The target is a winged helix-turn-helix transcriptional regulator from the Terrabacteria group, possibly a single domain of that protein.

Target sequence: MMDVGRREVMVGTDGADGTAVELTPTEFTLLHTLLQSPGYVFTRSELIERGLGHEYLGMDRTLDSHIKNLRRKIEPDPKNPTLIQTVYGIGYRLAEP

Starting minibinder sequence: SELEEDIRRARRAYRRAVARGLFSETTQELFEIGYRQFRSAMREKKPGRARIAFRIMRRLLARILRAEDEEEEEEEEE

The two are predicted to dock like this:
Amino acid sequence: MMDVGRREVMVGTDGADGTAVELTPTEFTLLHTLLQSPGYVFTRSELIERGLGHEYLGMDRTLDSHIKNLRRKIEPDPKNPTLIQTVYGIGYRLAEP
Amino acid sequence: SELEEDIRRARRAYRRAVARGLFSETTQELFEIGYRQFRSAMREKKPGRARIAFRIMRRLLARILRAEDEEEEEEEEE
């Protein structure tokens, strides 16, 4: 059970003190996009356009890094993601059980 | 149902945290979208989708409130 947690209700200072997890603008846009259509496989191009802009240099590696960072913030175990799934050769989706 | 009770508790904790200024506007927006997706999934009788939305909402809440991960003290490890 991952519910280890005692909650620290003193959190009002994100960042240095706690595990404060504010999503970067890019991470927000990616999660926002995935949440709009759970189960839909968004291509890498679709995600790059919505999160990074139409023609972004280094698109594939930049997207993958943002997904990795997003997983670190929202997955119970980022090494074994169960919320954001990679669809090999295509892109990413929000899991659909 | 247990899932609906869980979402009610999470929304209550969320509202308290918002009142205390503990959530950024972007995190509030994500929580609200997660809640809408949860309700839509329950209306469509898709509890698996609802469960996914709830888990995202719970993670957002726990991260913001500095989740008390008693068995998951690795946060110091980052």
């Amino acid at each position: 059970m991952m519910d280890v947690g005692r909650r620290e209700v003193m959190v009002g200072t994100d960042g240095a003190d706690g595990t404060a997890v504010e999503l970067t603008p890019t991470e927000f846009t990616l999660l926002h996009t995935l949440l709009q259509s759970p189960g839909y496989v968004f291509t890498r191009s679709e995600l790059i356009e919505r999160g990074l802009g139409h023609e972004y240099l280094g698109m594939d590696r930049t997207l993958d890094s943002h997904i990795k960072n997003l997983r670190r913030k929202i997955e119970p175990d980022p090494k074994n993601p169960t919320l954001i799934q990679t669809v090999y050769g295509i892109g990413y989706r929000l899991a659909e059980p | 149902s247990e899932l609906e009770e869980d979402i009610r508790r999470a929304r209550r904790a969320y509202r308290r945290a918002v009142a205390r200024g503990l959530f950024s506007e972007t995190t509030q927006e994500l929580f609200e979208i997660g809640y809408r997706q949860f309700r839509s999934a329950m209306r469509e009788k898709k509890p698996g989708r609802a469960r996914i939305a709830f888990r995202i909402m719970r993670r957002l809440l726990a991260r913001i409130l500095r989740a008390e991960d008693e068995e998951e003290e690795e946060e110091e490890e980052e």

All structures and binding effects described here come from prediction, not from measurement.

The first step makes three mutations in the binder, Q37A in helix 2 and G48N and A62V in helix 3, and the combination is predicted to be harmful. Neither the starting design nor the variant settles into a reliable position on the target, so no contact explains the decline. The starting design remains the baseline.

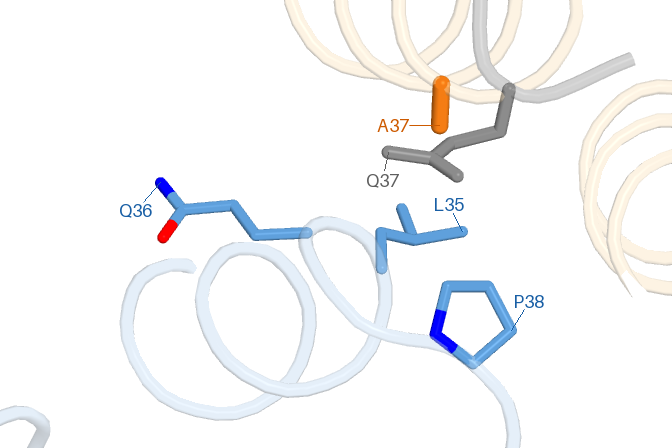
Binder mutation Q37A near target L35, Q36 and P38, with the old side chain in gray, the new one in orange and target residues in blue. Here and below, any dashes link polar atoms that lie close in one sampled model; the text counts only contacts that most of the models share.

A62W, in helix 3, is predicted to be harmless, leaving the design about level with the baseline. Tryptophan offers far more nonpolar surface than alanine, but the binder's placement is still uncertain, with no sign that the ring finds a partner. Alanine stays.

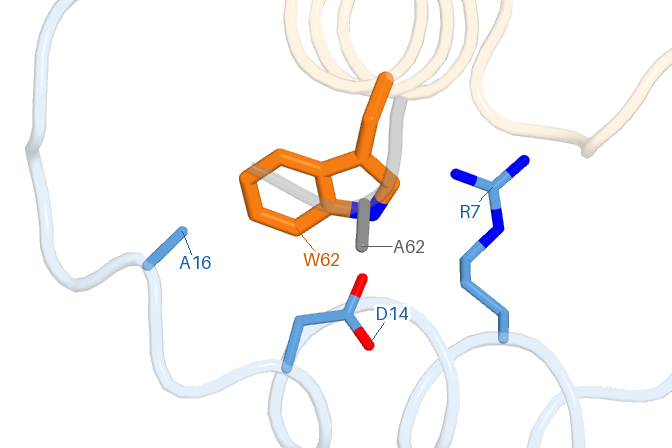
Binder mutation A62W with target R7, D14 and A16.

The next step combines T27F in helix 2, R59Y in helix 3 and E70F in a loop, and is disfavored by the calculation. Three polar side chains become aromatic without producing a convincing complex. The loss cannot be traced to any one of them, and all are discarded.

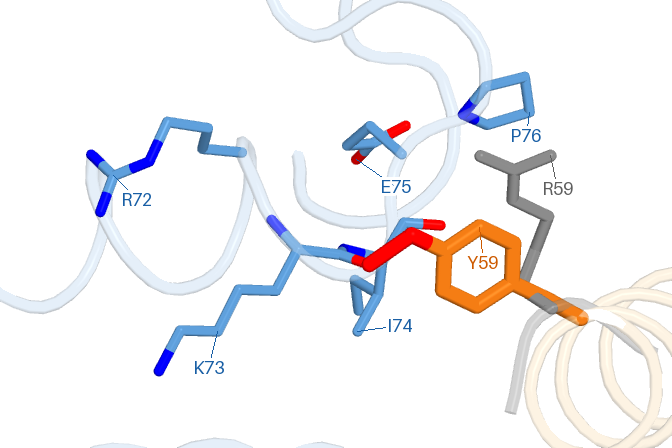
Binder mutation R59Y with target R72, K73, I74, E75 and P76.

With L65V, the prediction hardly moves. This helix 3 position stays hydrophobic while becoming smaller and branched closer to the backbone. The binding arrangement is unresolved with either residue, and the baseline keeps its leucine.

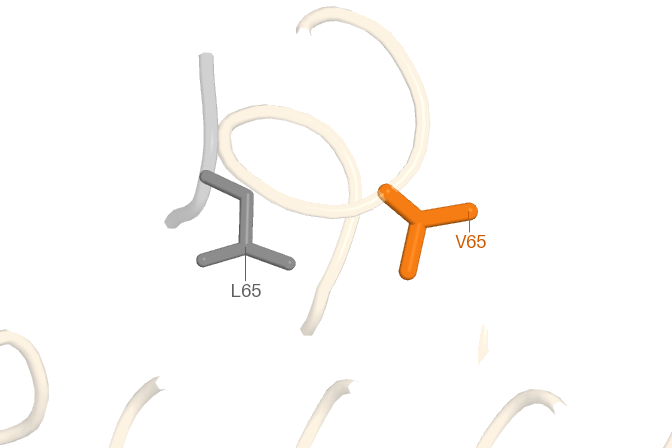
Binder mutation L65V, with the old binder laid onto the new pose and no target residue close enough to draw.

T26D, in helix 2, comes out ahead in the prediction. The binder now takes up a well-defined position, with its D26 resting against target F28. Aspartate is not an obvious partner for an aromatic ring, so the contact alone explains little. Threonine is a poor helix former and aspartate is often comfortable near the start of a helix, which may contribute. This variant becomes the baseline.

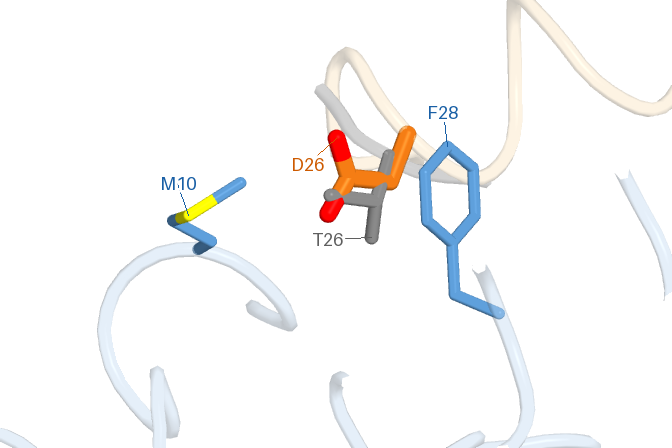
Binder mutation T26D with target M10 and F28.

D26H changes the same position again and is predicted to be harmless, with no real gain. Histidine lies against target F28 as aspartate did, and binder E29 now touches that ring too. Since the two residues perform alike, a negative charge seems unnecessary here. D26 is retained.

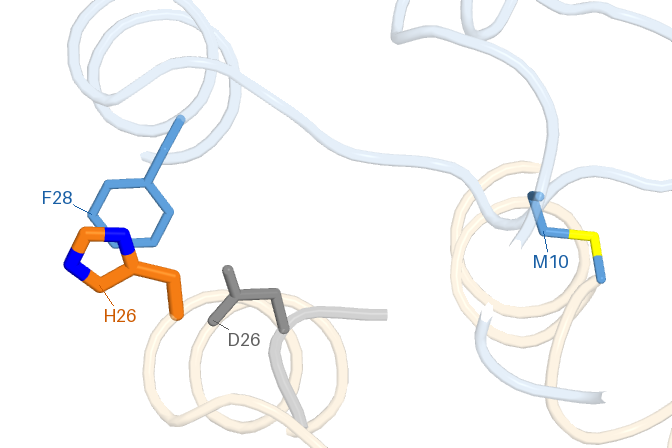
Binder mutation D26H with target M10 and F28.

I33V and G34F in helix 2, together with R63L in helix 3, are strongly disfavored by the calculation. In the baseline, binder I33 sits against target H32 and L35, G34 just grazes target L35, and R63 leans on target A20. The variant has no dependable placement. Valine may leave a gap, phenylalanine may crowd a spot that held no side chain, and leucine lacks arginine's reach and charge. These possibilities cannot be separated, and the set is dropped.

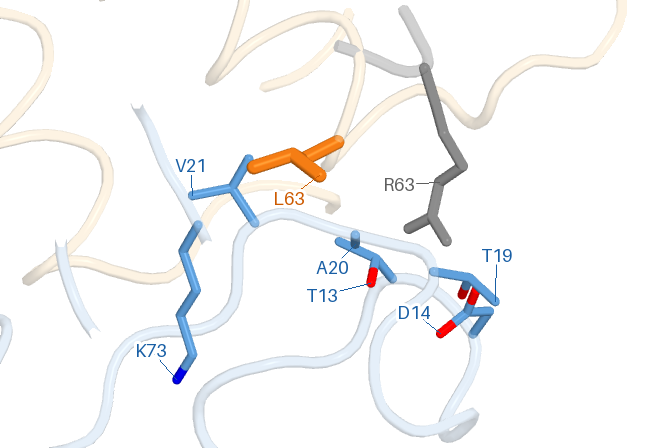
Binder mutation R63L, laid onto the baseline pose, with target residues including A20, V21 and K73.

T27M, in helix 2, is predicted to be helpful. Threonine made no lasting contact, whereas the longer, flexible methionine reaches target L23, a suitable nonpolar partner. The binder also shifts: its R55 forms a hydrogen bond to target T82, its R63 forms one to the backbone of target K73, and its I52 moves from target L83 to E96. The gain may reflect this reseating as well as the methionine contact itself. M27 joins the baseline.

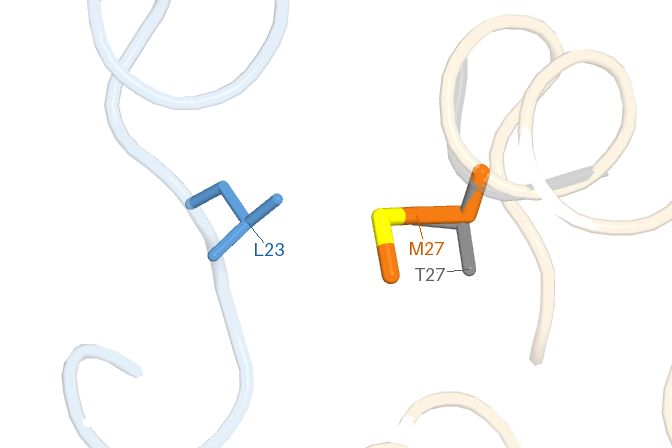
Binder mutation T27M with target L23.

A step with R59G and L60M in helix 3 and E72R in a loop comes out far behind in the prediction. Binder R59 had lain against target I74 and P76 and hydrogen-bonded to the I74 backbone. Glycine keeps none of this, and the binder moves. Positions 60 and 72 have no consistent target contact before or after. Removing the arginine is thus the likeliest cause, perhaps compounded by glycine's tendency to weaken helices, although it is not tested alone. The baseline stands.

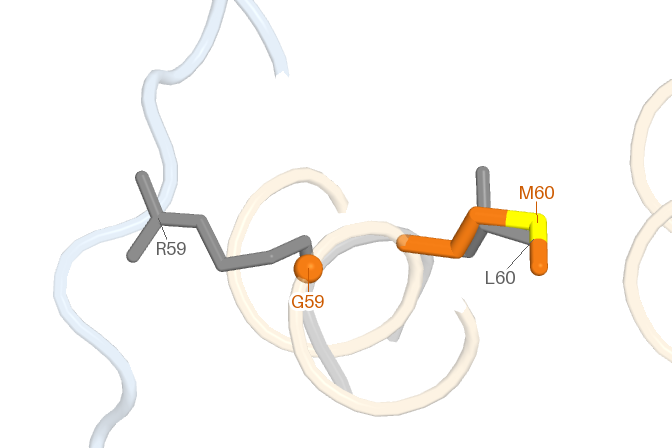
Binder mutations R59G and L60M, with the old binder laid onto the new pose and no target residue close enough to draw.

The calculation heavily disfavors L30W. Binder L30, in helix 2, nestles among F28, L31, H32 and L35 on a target helix, and with tryptophan there the complex is no longer well defined. Both side chains are hydrophobic, so the likely problem is shape: a broad, rigid ring may not fit a space that suits leucine. L30 stays.

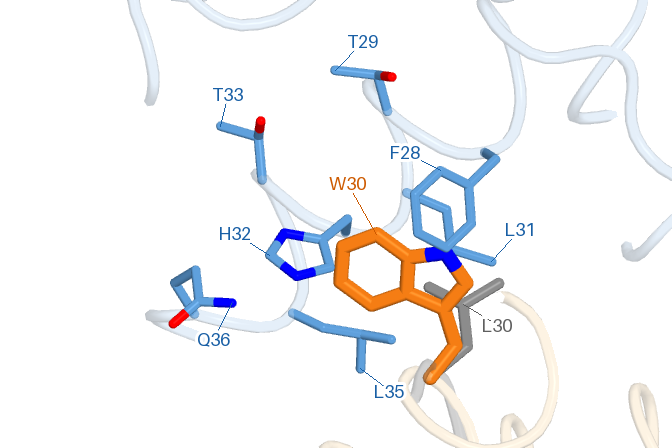
Binder mutation L30W, laid onto the baseline pose, with target residues including F28, L31, H32 and L35.

E29M in helix 2, with I52D and L60F in helix 3, is predicted to be very harmful. Binder E29 had both touched and hydrogen-bonded to target H32, while I52 lay across target L94, A95 and E96. L60 had no regular partner. The variant loses its defined position. Methionine cannot reproduce glutamate's hydrogen bond, and aspartate brings a negative charge to a partly nonpolar patch that includes an acid. Either could matter, as could the bulkier F60, and none is kept.

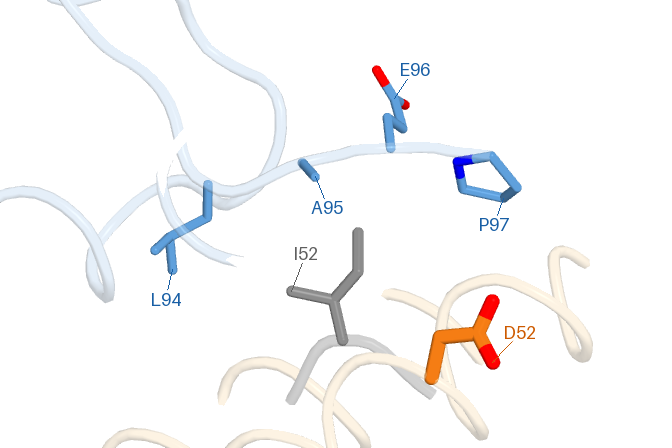
Binder mutation I52D, laid onto the baseline pose, with target L94, A95, E96 and P97.

On its own, E29S falls far behind in the prediction. The short serine touches target F28 but gives up glutamate's hydrogen bond and packing with target H32. As the binder shifts, its R63 lets go of target K73, and new contacts from binder Q37 to target L35 and binder I52 to target P97 do not compensate. Position 29 appears to need both length and a hydrogen-bonding tip, a combination that serine and methionine each lack. Glutamate is retained.

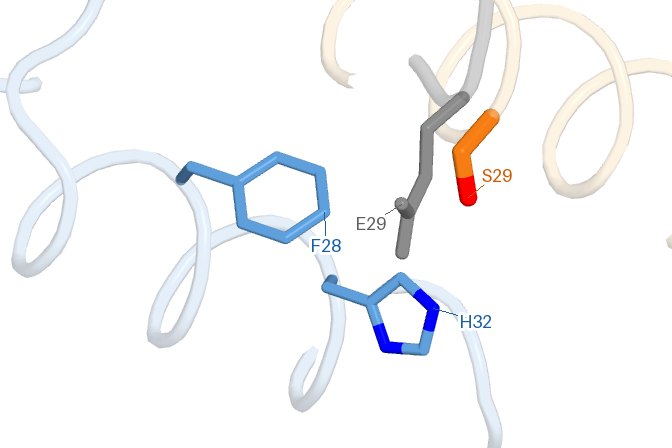
Binder mutation E29S, with the old binder laid onto the new pose, beside target F28 and H32.

I52E, also made alone, is strongly disfavored by the calculation. Isoleucine's contacts with target L94, A95 and E96 give way to an uncertain placement of the whole binder. A carboxylate is costly to shield from water against nonpolar residues, and target E96 may repel it. The same reasoning fits the earlier variant containing I52D. The baseline keeps I52.

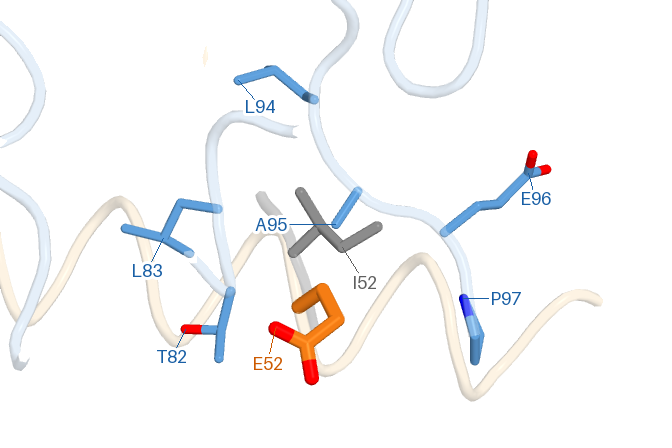
Binder mutation I52E, laid onto the baseline pose, with target residues including L83, L94, A95 and E96.

One turn along helix 3, I56E is predicted to be severely harmful. Binder I56 rests on target L35 and L83, and the glutamate variant finds no reliable position. Leucine side chains offer neither a countercharge nor a hydrogen bond, so this patch probably needs a nonpolar partner. The mutation is discarded.

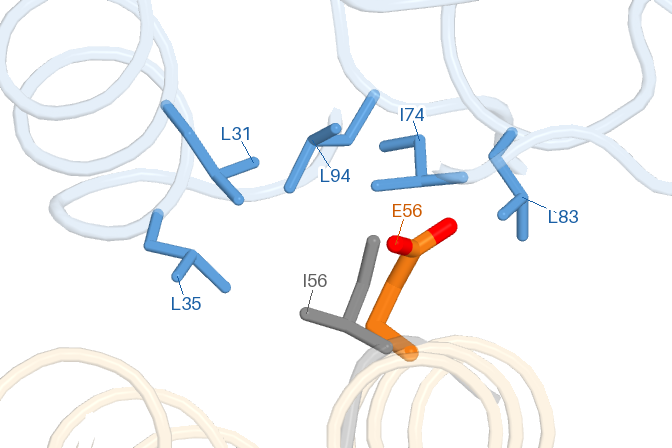
Binder mutation I56E, laid onto the baseline pose, with target L31, L35, I74, L83 and L94.

A10L in helix 1, I33L in helix 2 and A53L in helix 3 are together favored by the calculation. Binder L33 preserves isoleucine's contacts with target H32 and L35. L53 reaches target P38, where alanine had no steady contact, while position 10 stays out of the interface. The binder settles differently, so that its R59 gains a hydrogen bond to the backbone of target E75, its I52 leaves target E96 and its I56 leaves target L35. The new leucine-proline packing is a plausible source of the gain, but no variant isolates it. All three mutations enter the baseline.

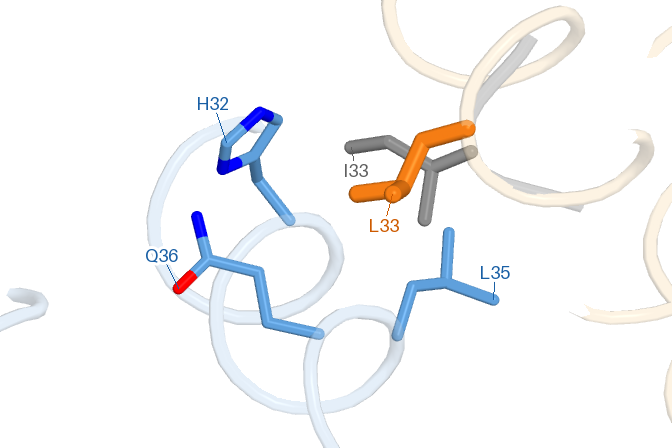
Binder mutation I33L, with the old binder laid onto the new pose, beside target H32, L35 and Q36.

The prediction is essentially unchanged by R39Q. Neither residue at this helix 2 position engages the target consistently, which probably explains why removing the charge is harmless. R39 remains.

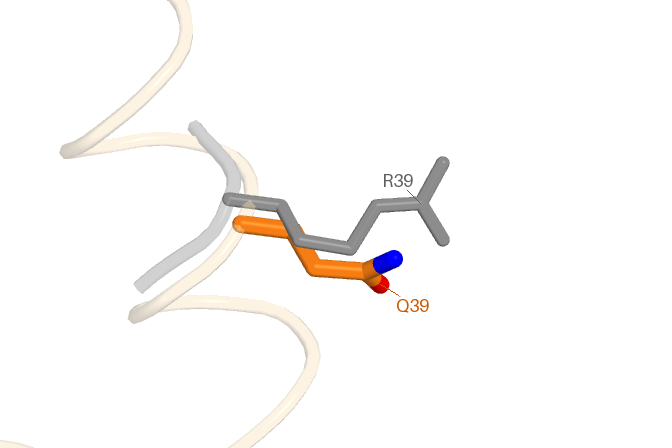
Binder mutation R39Q, with no target residue close enough to draw.

R20Y in helix 1, L33K in helix 2 and R63E in helix 3 come out far behind in the prediction. Binder R20 had no stable contact, but L33 covered target H32 and L35, and R63 lay against target V21 and K73 while hydrogen-bonding to their backbones. The variant cannot be placed with confidence. Lysine brings charge to a nonpolar contact, and glutamate cannot donate hydrogen bonds to backbone carbonyls as arginine can. Either may be responsible, and the baseline is unchanged.

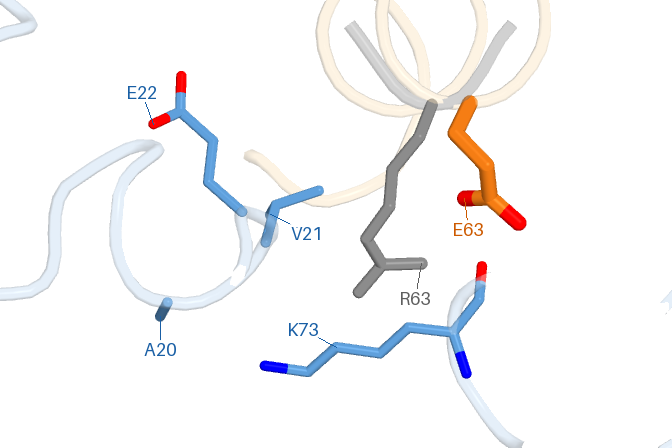
Binder mutation R63E, laid onto the baseline pose, with target A20, V21, E22 and K73.

Combining R20E in helix 1 with R59M and L60M in helix 3 is predicted to be very harmful. Binder R59 had hydrogen-bonded to the backbones of target I74 and E75, whereas methionine only brushes I74. Position 60 trades a faint contact with target L31 for one with target V21, and position 20 remains uninvolved. Elsewhere, binder Q37 gains contact with target L35, and binder S24 loses its hydrogen bond to target E22. As with R59G, the loss of arginine's polar tip is the leading explanation, though other mutations again accompany it. The set is not kept.

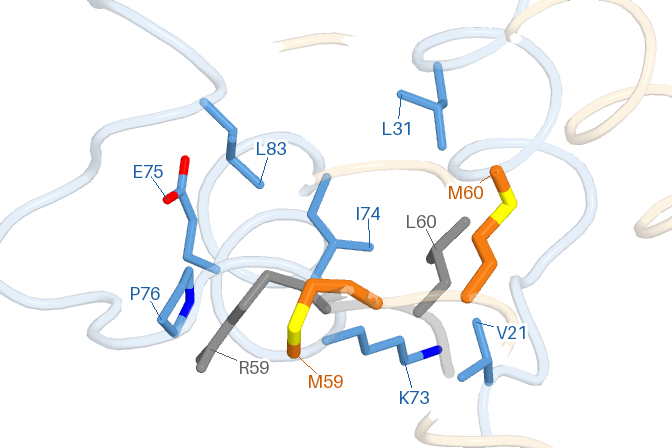
Binder mutations R59M and L60M with target residues including V21, L31, I74 and E75.

The best design overall carries A10L, T26D, T27M, I33L and A53L. It comes out far ahead of the start in the prediction, and its modelled interface is well defined.

Final sequence: SELEEDIRRLRRAYRRAVARGLFSEDMQELFELGYRQFRSAMREKKPGRARILFRIMRRLLARILRAEDEEEEEEEEE

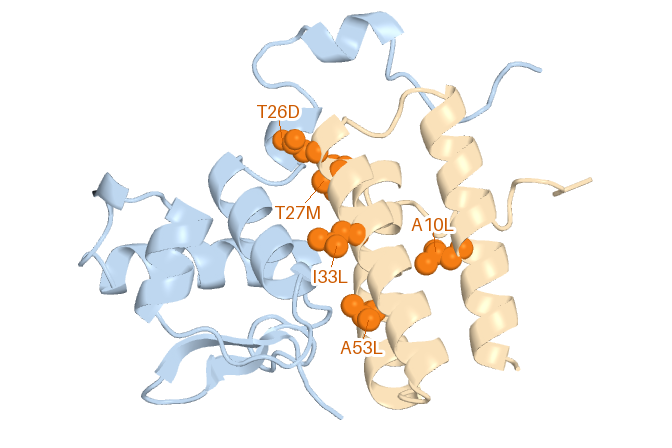
The final complex, with the target in pale blue, the binder in pale orange and side chains that differ from the start as orange spheres.

For this target, the predictions favor a nonpolar contact surface of well-fitted side chains on binder helices 2 and 3. Binder L30 sits against target F28, L31 and H32, L33 against H32 and L35, and I56 against L83 and L94. Binder M27 extends this surface to target L23, and L53 to target P38. Isoleucine is also preferred to an acid at binder position 52, although it is not among the final design's main contacts.

Around that surface, the predictions favor long polar side chains. Binder E29 hydrogen-bonds to target H32. Binder R59 reaches the backbone of target I74 and E75, and R63 that of V21 and K73, though the case for both arginines rests on combined mutations. Further modelled contacts, not tested individually, link binder S24 to target E22, Q37 to the backbone of L35 and Q36, R55 to L83, and R49 to P38 and, through a salt bridge, E96. Binder position 26, beside target F28, accepts aspartate or histidine, and position 39 tolerates glutamine.

The calculations argue most clearly against tryptophan at binder position 30, serine at 29 and glutamate at 52 or 56. With less certainty, they also discourage a charge at 33 and replacing the arginine at 59 or 63.